# An antibody Fv against a ferredoxin-domain protein

The starting design was an antibody Fv set against a (2Fe-2S) ferredoxin domain-containing protein from a Candidatus Woesearchaeota archaeon.

Target: MQQISTKPLKHILVCTNERPHGKECCSNVQGYEIFRELKDWVKANGLASSVWVTRTGCLGFCNNVGATVVIYPGQLWLREVKKDEIEKIKSLVLESVKQTL

Starting design: VH: EVQLQQSGAELVKPGASVKLSCTSSGFTSTDYIIQWVKQRPEEGLEWIGRIDSDNGKIKYDPKFQGKATITVDTSSNTAYLQLNSLTSEDTALYYCTRQDFPRLLRMKYWGQGTLVTVSA VL: DIQMTQSPASLSASVGETVTITCRASGNIGDFFSWFQQKQGKSPQLLVYSASNLEDGVPSRFSGSGSGTQYSLKINSLQPEDFGTYYCQHMYNGTSTFGGGTKLEIK

Predicted structure:
């Protein structure tokens, strides 16, 4: 096995987990929509090689309120993320870009 | 219509100082970066430094540390470049350029340039 | 400080030819890289930002590529208006540097 030397400035993991009918999962609380908006936004701002957005299976905090999102580096674990809260995540990413400039 | 308007040409003597201005109009964002770029006659582009209008942070190329002072007045959306202790090496065209949050890697907007001529 | 080595310094080409200009960074700069065109007597104009994003209104015959330390600007099917000087720039880690420029002249 070989180590990959490239690292993102930020890596955003968005739970989009799907489960059998009636169980709590991030797909029931707009997990995929949050993932897609973040990924599209990153591409639209020319950040796709520096900010990675990855959909995941269960991150351990699936619920009926909002999606689970984790951001690296810094291990920022966010639960119950709703679609109208995406702007806060974008702001965190952009502050990191400003710090790198 | 967006515009960066730079101050007029300067004819100055060695040892003097000059302050150039760059005024933004037509922009809606208040979170932007202004950068200053030098171009001597028949030569390439040299980065001088930049200022972030939101947090006030300033960065300079080491070659311009002490030579240049960058400021911004956010109430008038005007950035300034002051050049001290002028010599013939400072004779150049000076550009301002602006990039707006959130597309911070996009240096789209350039002023028309200000010619500074240092002559005895 | 990260240095930019731009090549070639000058290039002669005919209308209709395809040309490639390169920049090499002395360290990894990721997306923090842009290309500019400057015509004589005019301000520089952004062509490509974030290494490969074509600026609105720039013809599709221009394309940027590369990552890490190696970057290229390709111009397919040169037009008369493409002659001028081209510069690369990085904006990585607190400083910025322009490449030395490439003067693109008609053969």
């Amino acid at each position: 096995m070989q180590q990959i030397s490239t690292k993102p400035l930020k890596h955003i993991l968005v739970c989009t987990n799907e489960r059998p009918h009636g169980k709590e999962c991030c797909s029931n609380v707009q997990g995929y929509e949050i993932f897609r908006e973040l990924k599209d936004w990153v591409k639209a701002n020319g950040l796709a090689s520096s900010v990675w957005v990855t959909r995941t299976g269960c991150l351990g905090f699936c619920n009926n309120v909002g999606a689970t999102v984790v951001i690296y580096p810094g291990q920022l674990w966010l639960r119950e993320v709703k679609k109208d809260e995406i702007e806060k995540i974008k702001s965190l990413v952009l502050e990191s870009v400003k710090q790198t400039l | 219509e967006v515009q960066l308007q730079q101050s007029g040409a300067e004819l100055v003597k060695p040892g003097a100082s000059v302050k150039l201005s760059c005024t933004s109009s037509g922009f809606t964002s208040t979170d932007y970066i202004i950068q200053w770029v030098k171009q001597r006659p028949e030569e390439g582009l040299e980065w001088i430094g930049r200022i972030d209008s939101d947090n006030g942070k300033i960065k300079y190329d080491p070659k311009f540390q002490g030579k240049a002072t960058i400021t911004v007045d956010t109430s008038s959306n005007t950035a300034y470049l002051q050049l001290n202790s002028l010599t013939s090496e400072d004779t150049a065209l000076y550009y301002c350029t602006r990039q707006d949050f959130p597309r911070l890697l996009r240096m789209k907007y350039w002023g028309q340039g200000t010619l500074v001529t240092v002559s005895a | 400080d990260i240095q930019m080595t731009q090549s070639p310094a000058s290039l002669s080409a005919s209308v209709g030819e395809t040309v490639t200009i390169t920049c090499r960074a002395s360290g990894n700069i990721g997306d923090f890289f842009s290309w500019f065109q400057q015509k004589q007597g005019k301000s520089p104009q952004l062509l490509v930002y974030s290494a490969s994003n074509l600026e609105d209104g720039v013809p599709s015959r221009f394309s940027g590529s590369g990552s890490g330390t190696q970057y290229s600007l390709k111009i397919n099917s040169l037009q008369p208006e493409d002659f001028g000087t081209y510069y690369c720039q990085h904006m990585y880690n607190g400083t910025s540097t322009f490449g030395g420029g490439t003067k693109l002249e008609i053969k």

All structures and outcomes here were computed, not measured. Binder residues are marked HC (heavy chain) or LC (light chain), unmarked residues are the target's, and numbering is sequential along each chain.

CDR-H3 lay against Leu94, Val97 and Lys98 of the target's last helix and reached Asn45 and Leu47. HC Asp31, Asp52 and Asp54 formed salt bridges with Lys98. The light chain hydrogen-bonded to the Gly46–Ser50 loop and to the backbone of the terminal Thr100 and Leu101. Each round edited the best design so far, called the parent.

## Round 1: HC Pro102Tyr

HC Pro102, in CDR-H3, packed against Leu94. With tyrosine there, the design ranked far worse, and no reliable pose emerged. Losing proline's rigidity or adding bulk may have unsettled the loop in this parent.

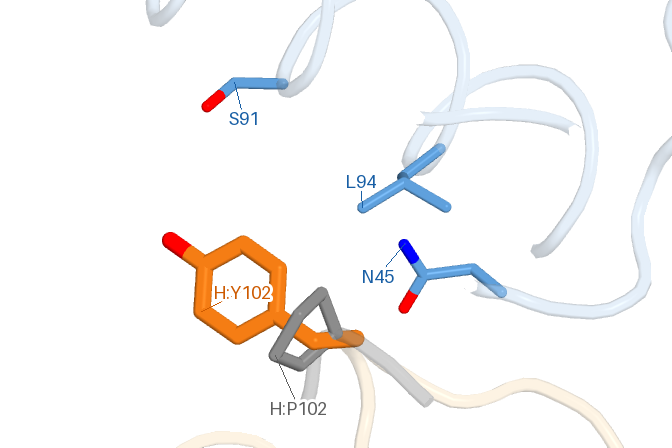
HC Pro102Tyr near Asn45, Ser91 and Leu94, with the old side chain gray, the new one orange and target residues blue. The close-ups each come from a single predicted structure, whose polar contacts are dashed; some don't hold up in repeat predictions, and the text doesn't count them.

## Round 2: HC Pro102Tyr, LC Gly30Arg, LC Tyr49Phe

The same tyrosine came with two light-chain edits. LC Gly30 (CDR-L1) had no lasting contact, and framework LC Tyr49 only grazed Ala44. The modelled interface improved, and this became the parent.

HC Tyr102 packed on Leu94 and LC Phe49 on Asn45. LC Arg30 reached the Lys7 backbone, lay against Leu9 and hydrogen-bonded through its own backbone to Ser49, while LC Asp31 lost hydrogen bonds to Ser49 and Ser50. The light-chain edits apparently accommodated or outweighed the tyrosine, but neither was tested alone.

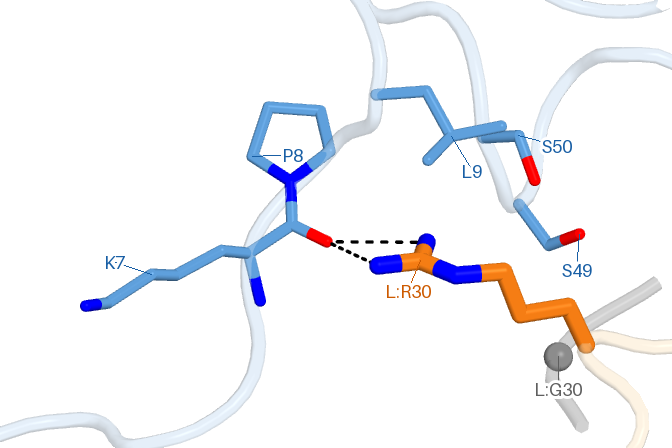
LC Gly30Arg with Lys7, Pro8, Leu9, Ser49 and Ser50.

## Round 3: HC Ile33Asp

HC Ile33, in CDR-H1, rested against Lys98. The aspartate variant was far less likely to bind, by the model, and found no convincing pose. Lysine's stem is hydrocarbon, and probably needed nonpolar cover more than its tip needed another acid.

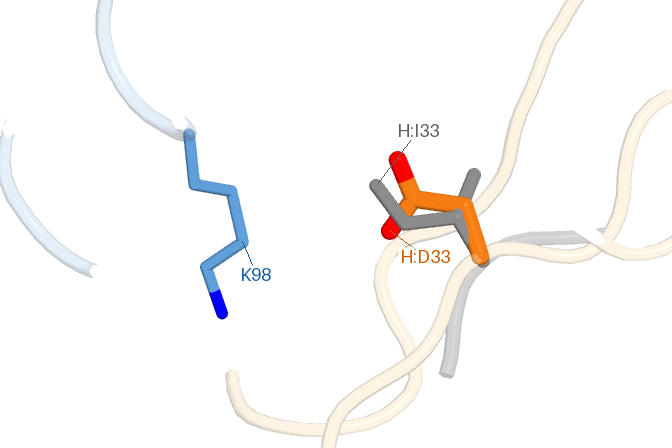
HC Ile33Asp beside Lys98, laid onto the parent's pose.

## Round 4: HC Leu105Pro

HC Leu105, in CDR-H3, packed on Leu47. Predicted binding was weaker with proline. The pose shifted, and the new residue only brushed Asn45, Gly46 and Leu47, suggesting that its short ring could not maintain the packing in this parent.

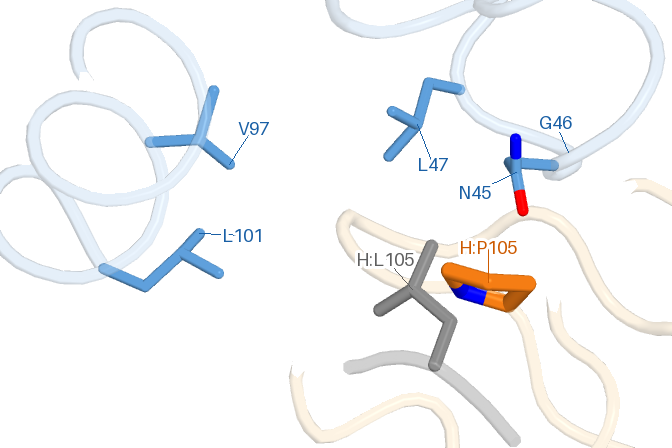
HC Leu105Pro with Asn45, Gly46, Leu47, Val97 and Leu101.

## Round 5: HC Leu104Glu

HC Leu104 nestled among Leu94, Val97, Lys98 and Leu101. Glutamate ranked far worse, leaving no dependable pose. Burying a carboxylate in this largely hydrophobic patch would probably cost more than pairing with Lys98 could repay.

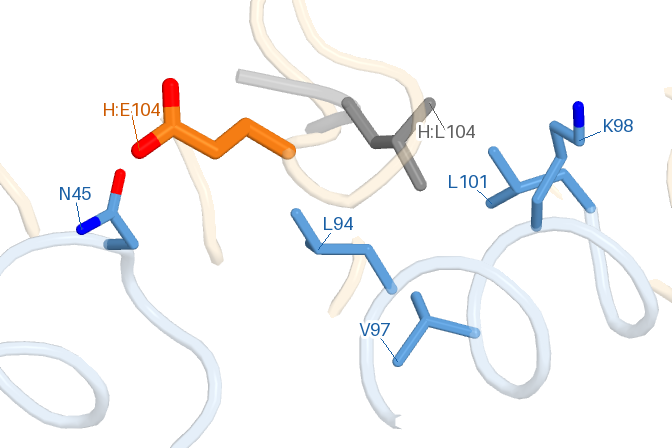
HC Leu104Glu laid onto the parent's pose, with Asn45, Leu94, Val97, Lys98 and Leu101.

## Round 6: HC Phe101Leu

HC Phe101, in CDR-H3, lay across Ser91, Leu94, Glu95 and Lys98. Leucine left predicted binding about the same, so the parent stayed. It retained Leu94 and Glu95, implying that an aromatic ring was not essential. HC Asp54 now sat near the like-charged Glu95.

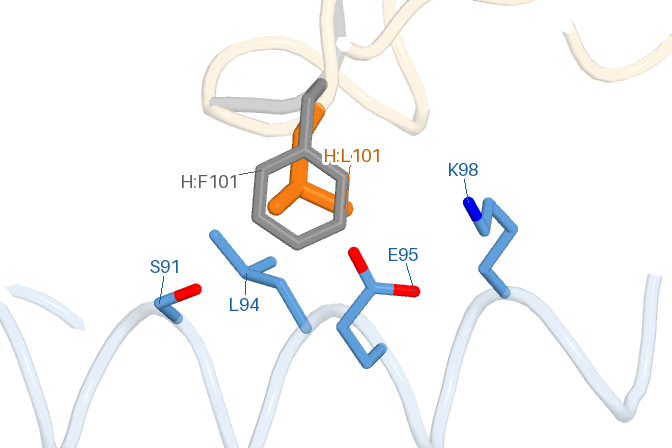
HC Phe101Leu against Ser91, Leu94, Glu95 and Lys98.

## Round 7: HC Phe101Ile, HC Leu104Pro, LC Ser50Tyr

HC Phe101 and HC Leu104 covered the last helix, while LC Ser50 (CDR-L2) touched Gly46 and hydrogen-bonded to its backbone. Replacing them together made binding far less likely, by the model. No trustworthy pose remained. Losing the central leucine is a plausible cause, though crowding by the tyrosine or the isoleucine's branching could have contributed.

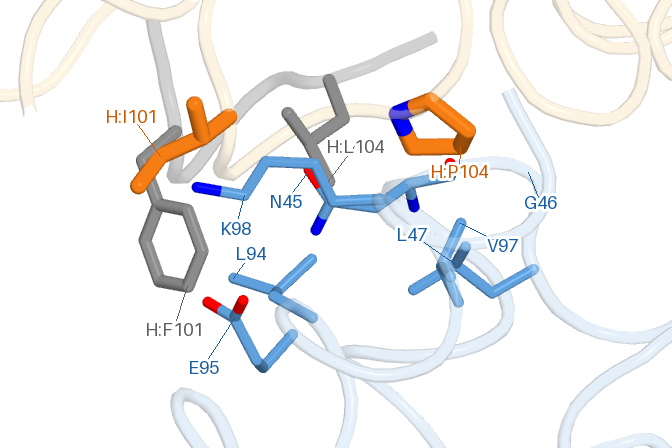
HC Phe101Ile and HC Leu104Pro laid onto the parent's pose, near Leu47, Leu94, Glu95, Val97 and Lys98.

## Round 8: HC Asp54Lys

In the parent, HC Asp54 (CDR-H2) made only glancing contact with Lys98. Predicted binding was stronger with lysine, and the edit was carried forward. HC Lys54 had no steady partner, so contacts do not explain the gain. Replacing a negative charge within range of Glu95 may have helped.

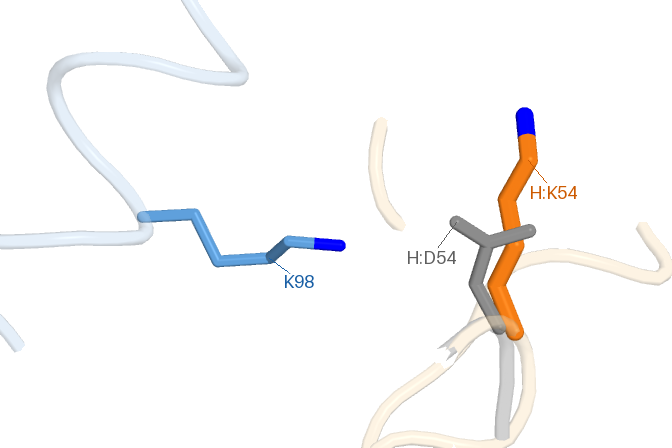
HC Asp54Lys near Lys98.

## Round 9: HC Phe101Leu, HC Leu105Pro, LC Tyr92Trp

HC Phe101 lay along the helix, HC Leu105 touched Leu47 and Leu101, and LC Tyr92 (CDR-L3) packed on Thr100. The variant ranked level with the parent, which was retained.

This time HC Pro105 preserved the leucine's contacts, so its effect seems to depend on context. LC Trp92 added Leu9 and HC Lys54 paired with Glu95, but HC Leu104 lost Val97 and HC Asp31 approached Glu95. Gains and losses may have cancelled.

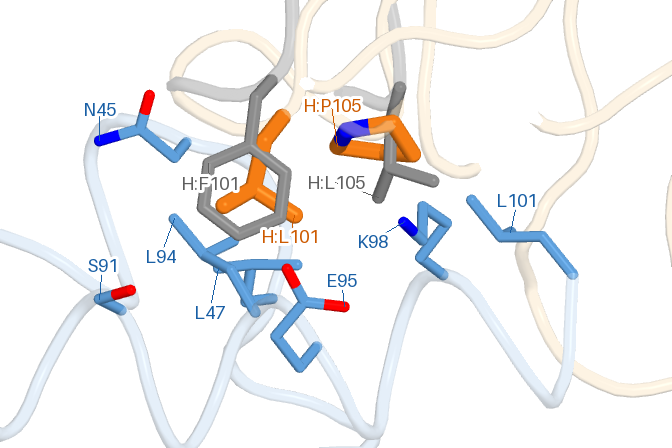
HC Phe101Leu and HC Leu105Pro with Leu47, Leu94, Glu95, Lys98 and Leu101.

## Round 10: HC Phe101Ile, LC Phe32Leu, LC Met91Phe

Besides HC Phe101 on the helix, these edits replaced LC Phe32, which spanned Leu9, Ser50, Val97 and Leu101, and LC Met91, which touched Leu101. The modelled interface deteriorated. HC Ile101 kept most of its predecessor's contacts, but LC Leu32 held only Leu101, which LC Phe91 scarcely reached. Thinner light-chain packing was the likeliest cause.

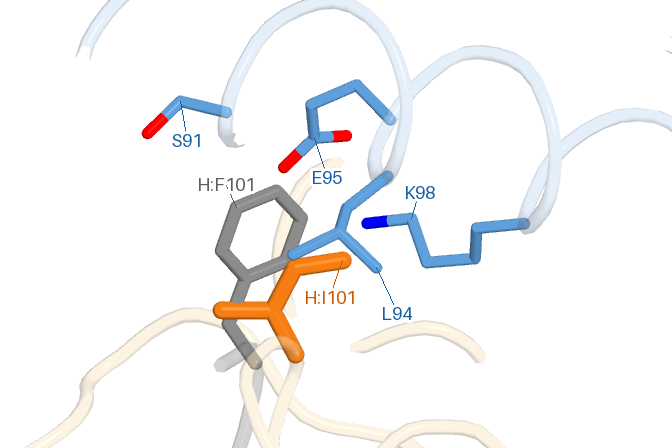
HC Phe101Ile with Ser91, Leu94, Glu95 and Lys98.

## Round 11: HC Leu104Tyr, LC Phe49Tyr, LC Gly94Arg

HC Leu104 filled the hydrophobic patch, LC Phe49 met Asn45, and LC Gly94 bonded backbone to backbone with Leu101. Predicted binding became far weaker. HC Tyr104 lost the patch and merely grazed Asn45, LC Tyr49 lost its packing, and the backbone bond of LC Arg94 went to Thr100 instead. Tyrosine may have been too large for the patch, though no edit was isolated.

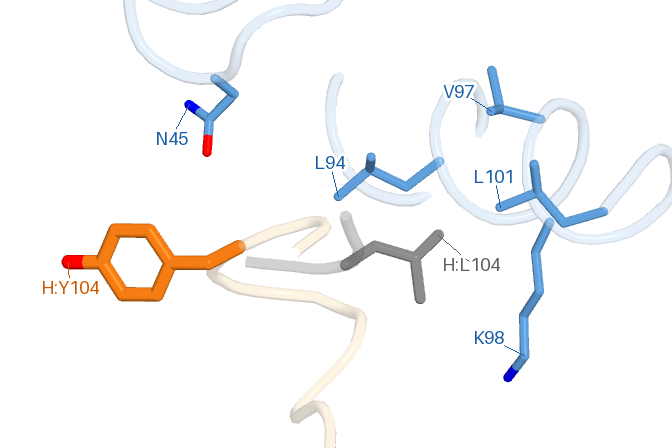
HC Leu104Tyr with Asn45, Leu94, Val97, Lys98 and Leu101.

## Round 12: HC Asn55Asp, HC Tyr102Asn, LC Arg30Trp

HC Asn55 skimmed Lys98, HC Tyr102 packed on Leu94 and hydrogen-bonded to Ser91, and LC Arg30 held Lys7, Leu9 and Ser49. The combination ranked worse. HC Asp55 found no partner, and HC Asn102 hardly reached the target. LC Trp30 packed along Lys7–Leu9 without arginine's hydrogen bonds, a trade that apparently could not cover the losses.

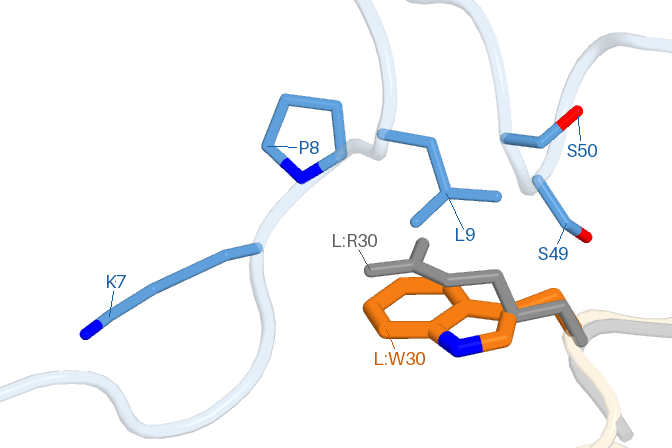
LC Arg30Trp with Lys7, Pro8, Leu9, Ser49 and Ser50.

## Round 13: HC Asp31Ala, HC Phe101Leu, LC Tyr92Thr

HC Asp31 formed a salt bridge with Lys98, HC Phe101 covered the helix, and LC Tyr92 rested on Thr100. With all three shortened, the design was less likely to bind, by the model. The salt bridge vanished and LC Thr92 barely met Thr100. Since HC Phe101Leu alone had been neutral, these losses probably mattered more.

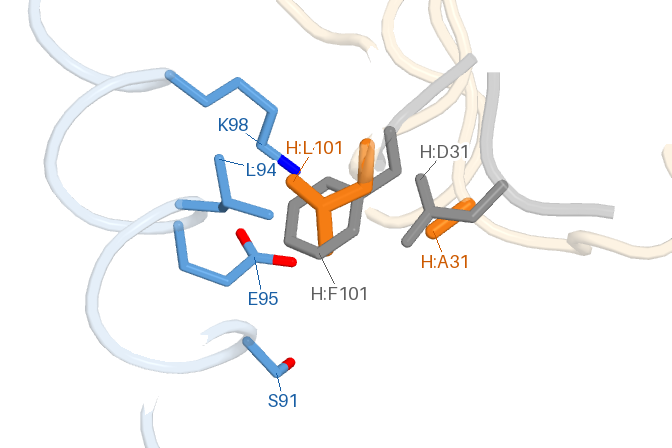
HC Phe101Leu and HC Asp31Ala with Ser91, Leu94, Glu95 and Lys98.

## Round 14: HC Arg103Asn

HC Arg103, in CDR-H3, only brushed Asn45. The ranking hardly moved with asparagine, and the parent stayed. The contact remained marginal and HC Leu105 slipped off Leu47. The arginine's charge seems to have contributed little.

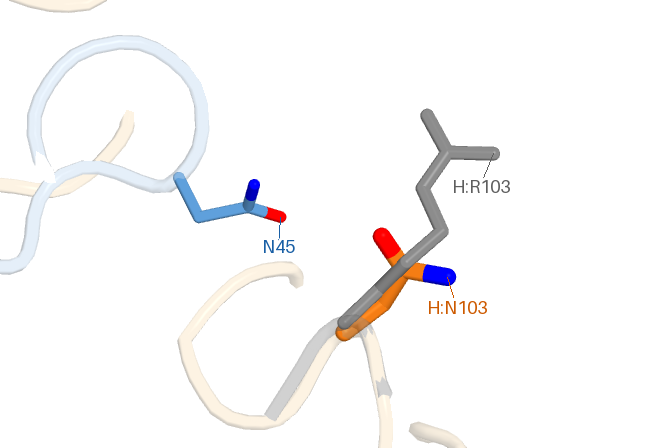
HC Arg103Asn beside Asn45.

## Round 15: HC Tyr102Arg

HC Tyr102 engaged Ser91 and Leu94. With arginine, predicted binding was essentially unchanged, and the edit was not kept. The Ser91 hydrogen bond survived, and a new salt bridge with Glu87 perhaps offset the lost Leu94 packing.

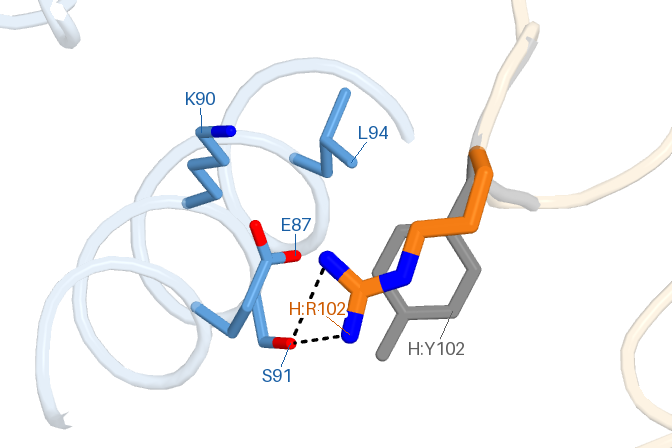
HC Tyr102Arg with Glu87, Lys90, Ser91 and Leu94.

## What this target wants from a binder

The best design came from round 8 and carried HC Asp54Lys, HC Pro102Tyr, LC Gly30Arg and LC Tyr49Phe. It ranked far better than the start, with a moderately confident predicted interface.

Final design: VH: EVQLQQSGAELVKPGASVKLSCTSSGFTSTDYIIQWVKQRPEEGLEWIGRIDSKNGKIKYDPKFQGKATITVDTSSNTAYLQLNSLTSEDTALYYCTRQDFYRLLRMKYWGQGTLVTVSA VL: DIQMTQSPASLSASVGETVTITCRASGNIRDFFSWFQQKQGKSPQLLVFSASNLEDGVPSRFSGSGSGTQYSLKINSLQPEDFGTYYCQHMYNGTSTFGGGTKLEIK

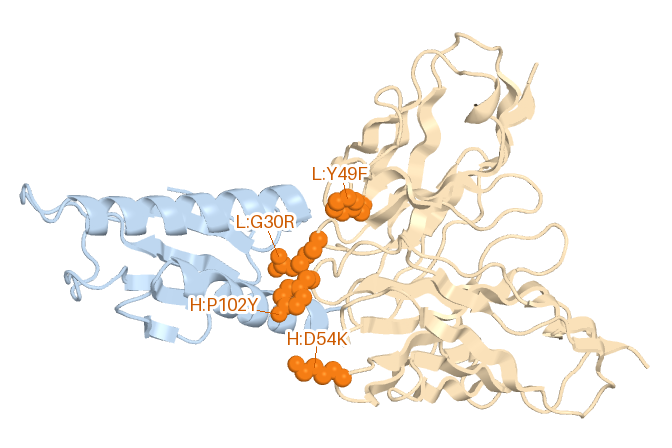
The final complex, with the target pale blue, the binder pale orange and side chains that differ from the start as orange spheres.

The predictions favor hydrophobic cover of the last helix and terminal Leu101: leucine at HC 104, isoleucine at HC 33 against Lys98 and, less certainly, aromatics at LC 32 and LC 92. They favor keeping HC Asp31 and HC Asp52 paired with Lys98, but prefer lysine at HC 54. LC Arg30 and LC Phe49 were favored together, extending contact to Lys7, Leu9 and Asn45.

There was latitude at HC 101 (phenylalanine or leucine), HC 103 (arginine or asparagine) and, with those light-chain edits present, HC 102 (tyrosine or arginine). The predictions argue against acids at HC 33 or HC 104, and advise caution with proline at HC 105. Every variant that replaced HC Leu104 ranked far worse.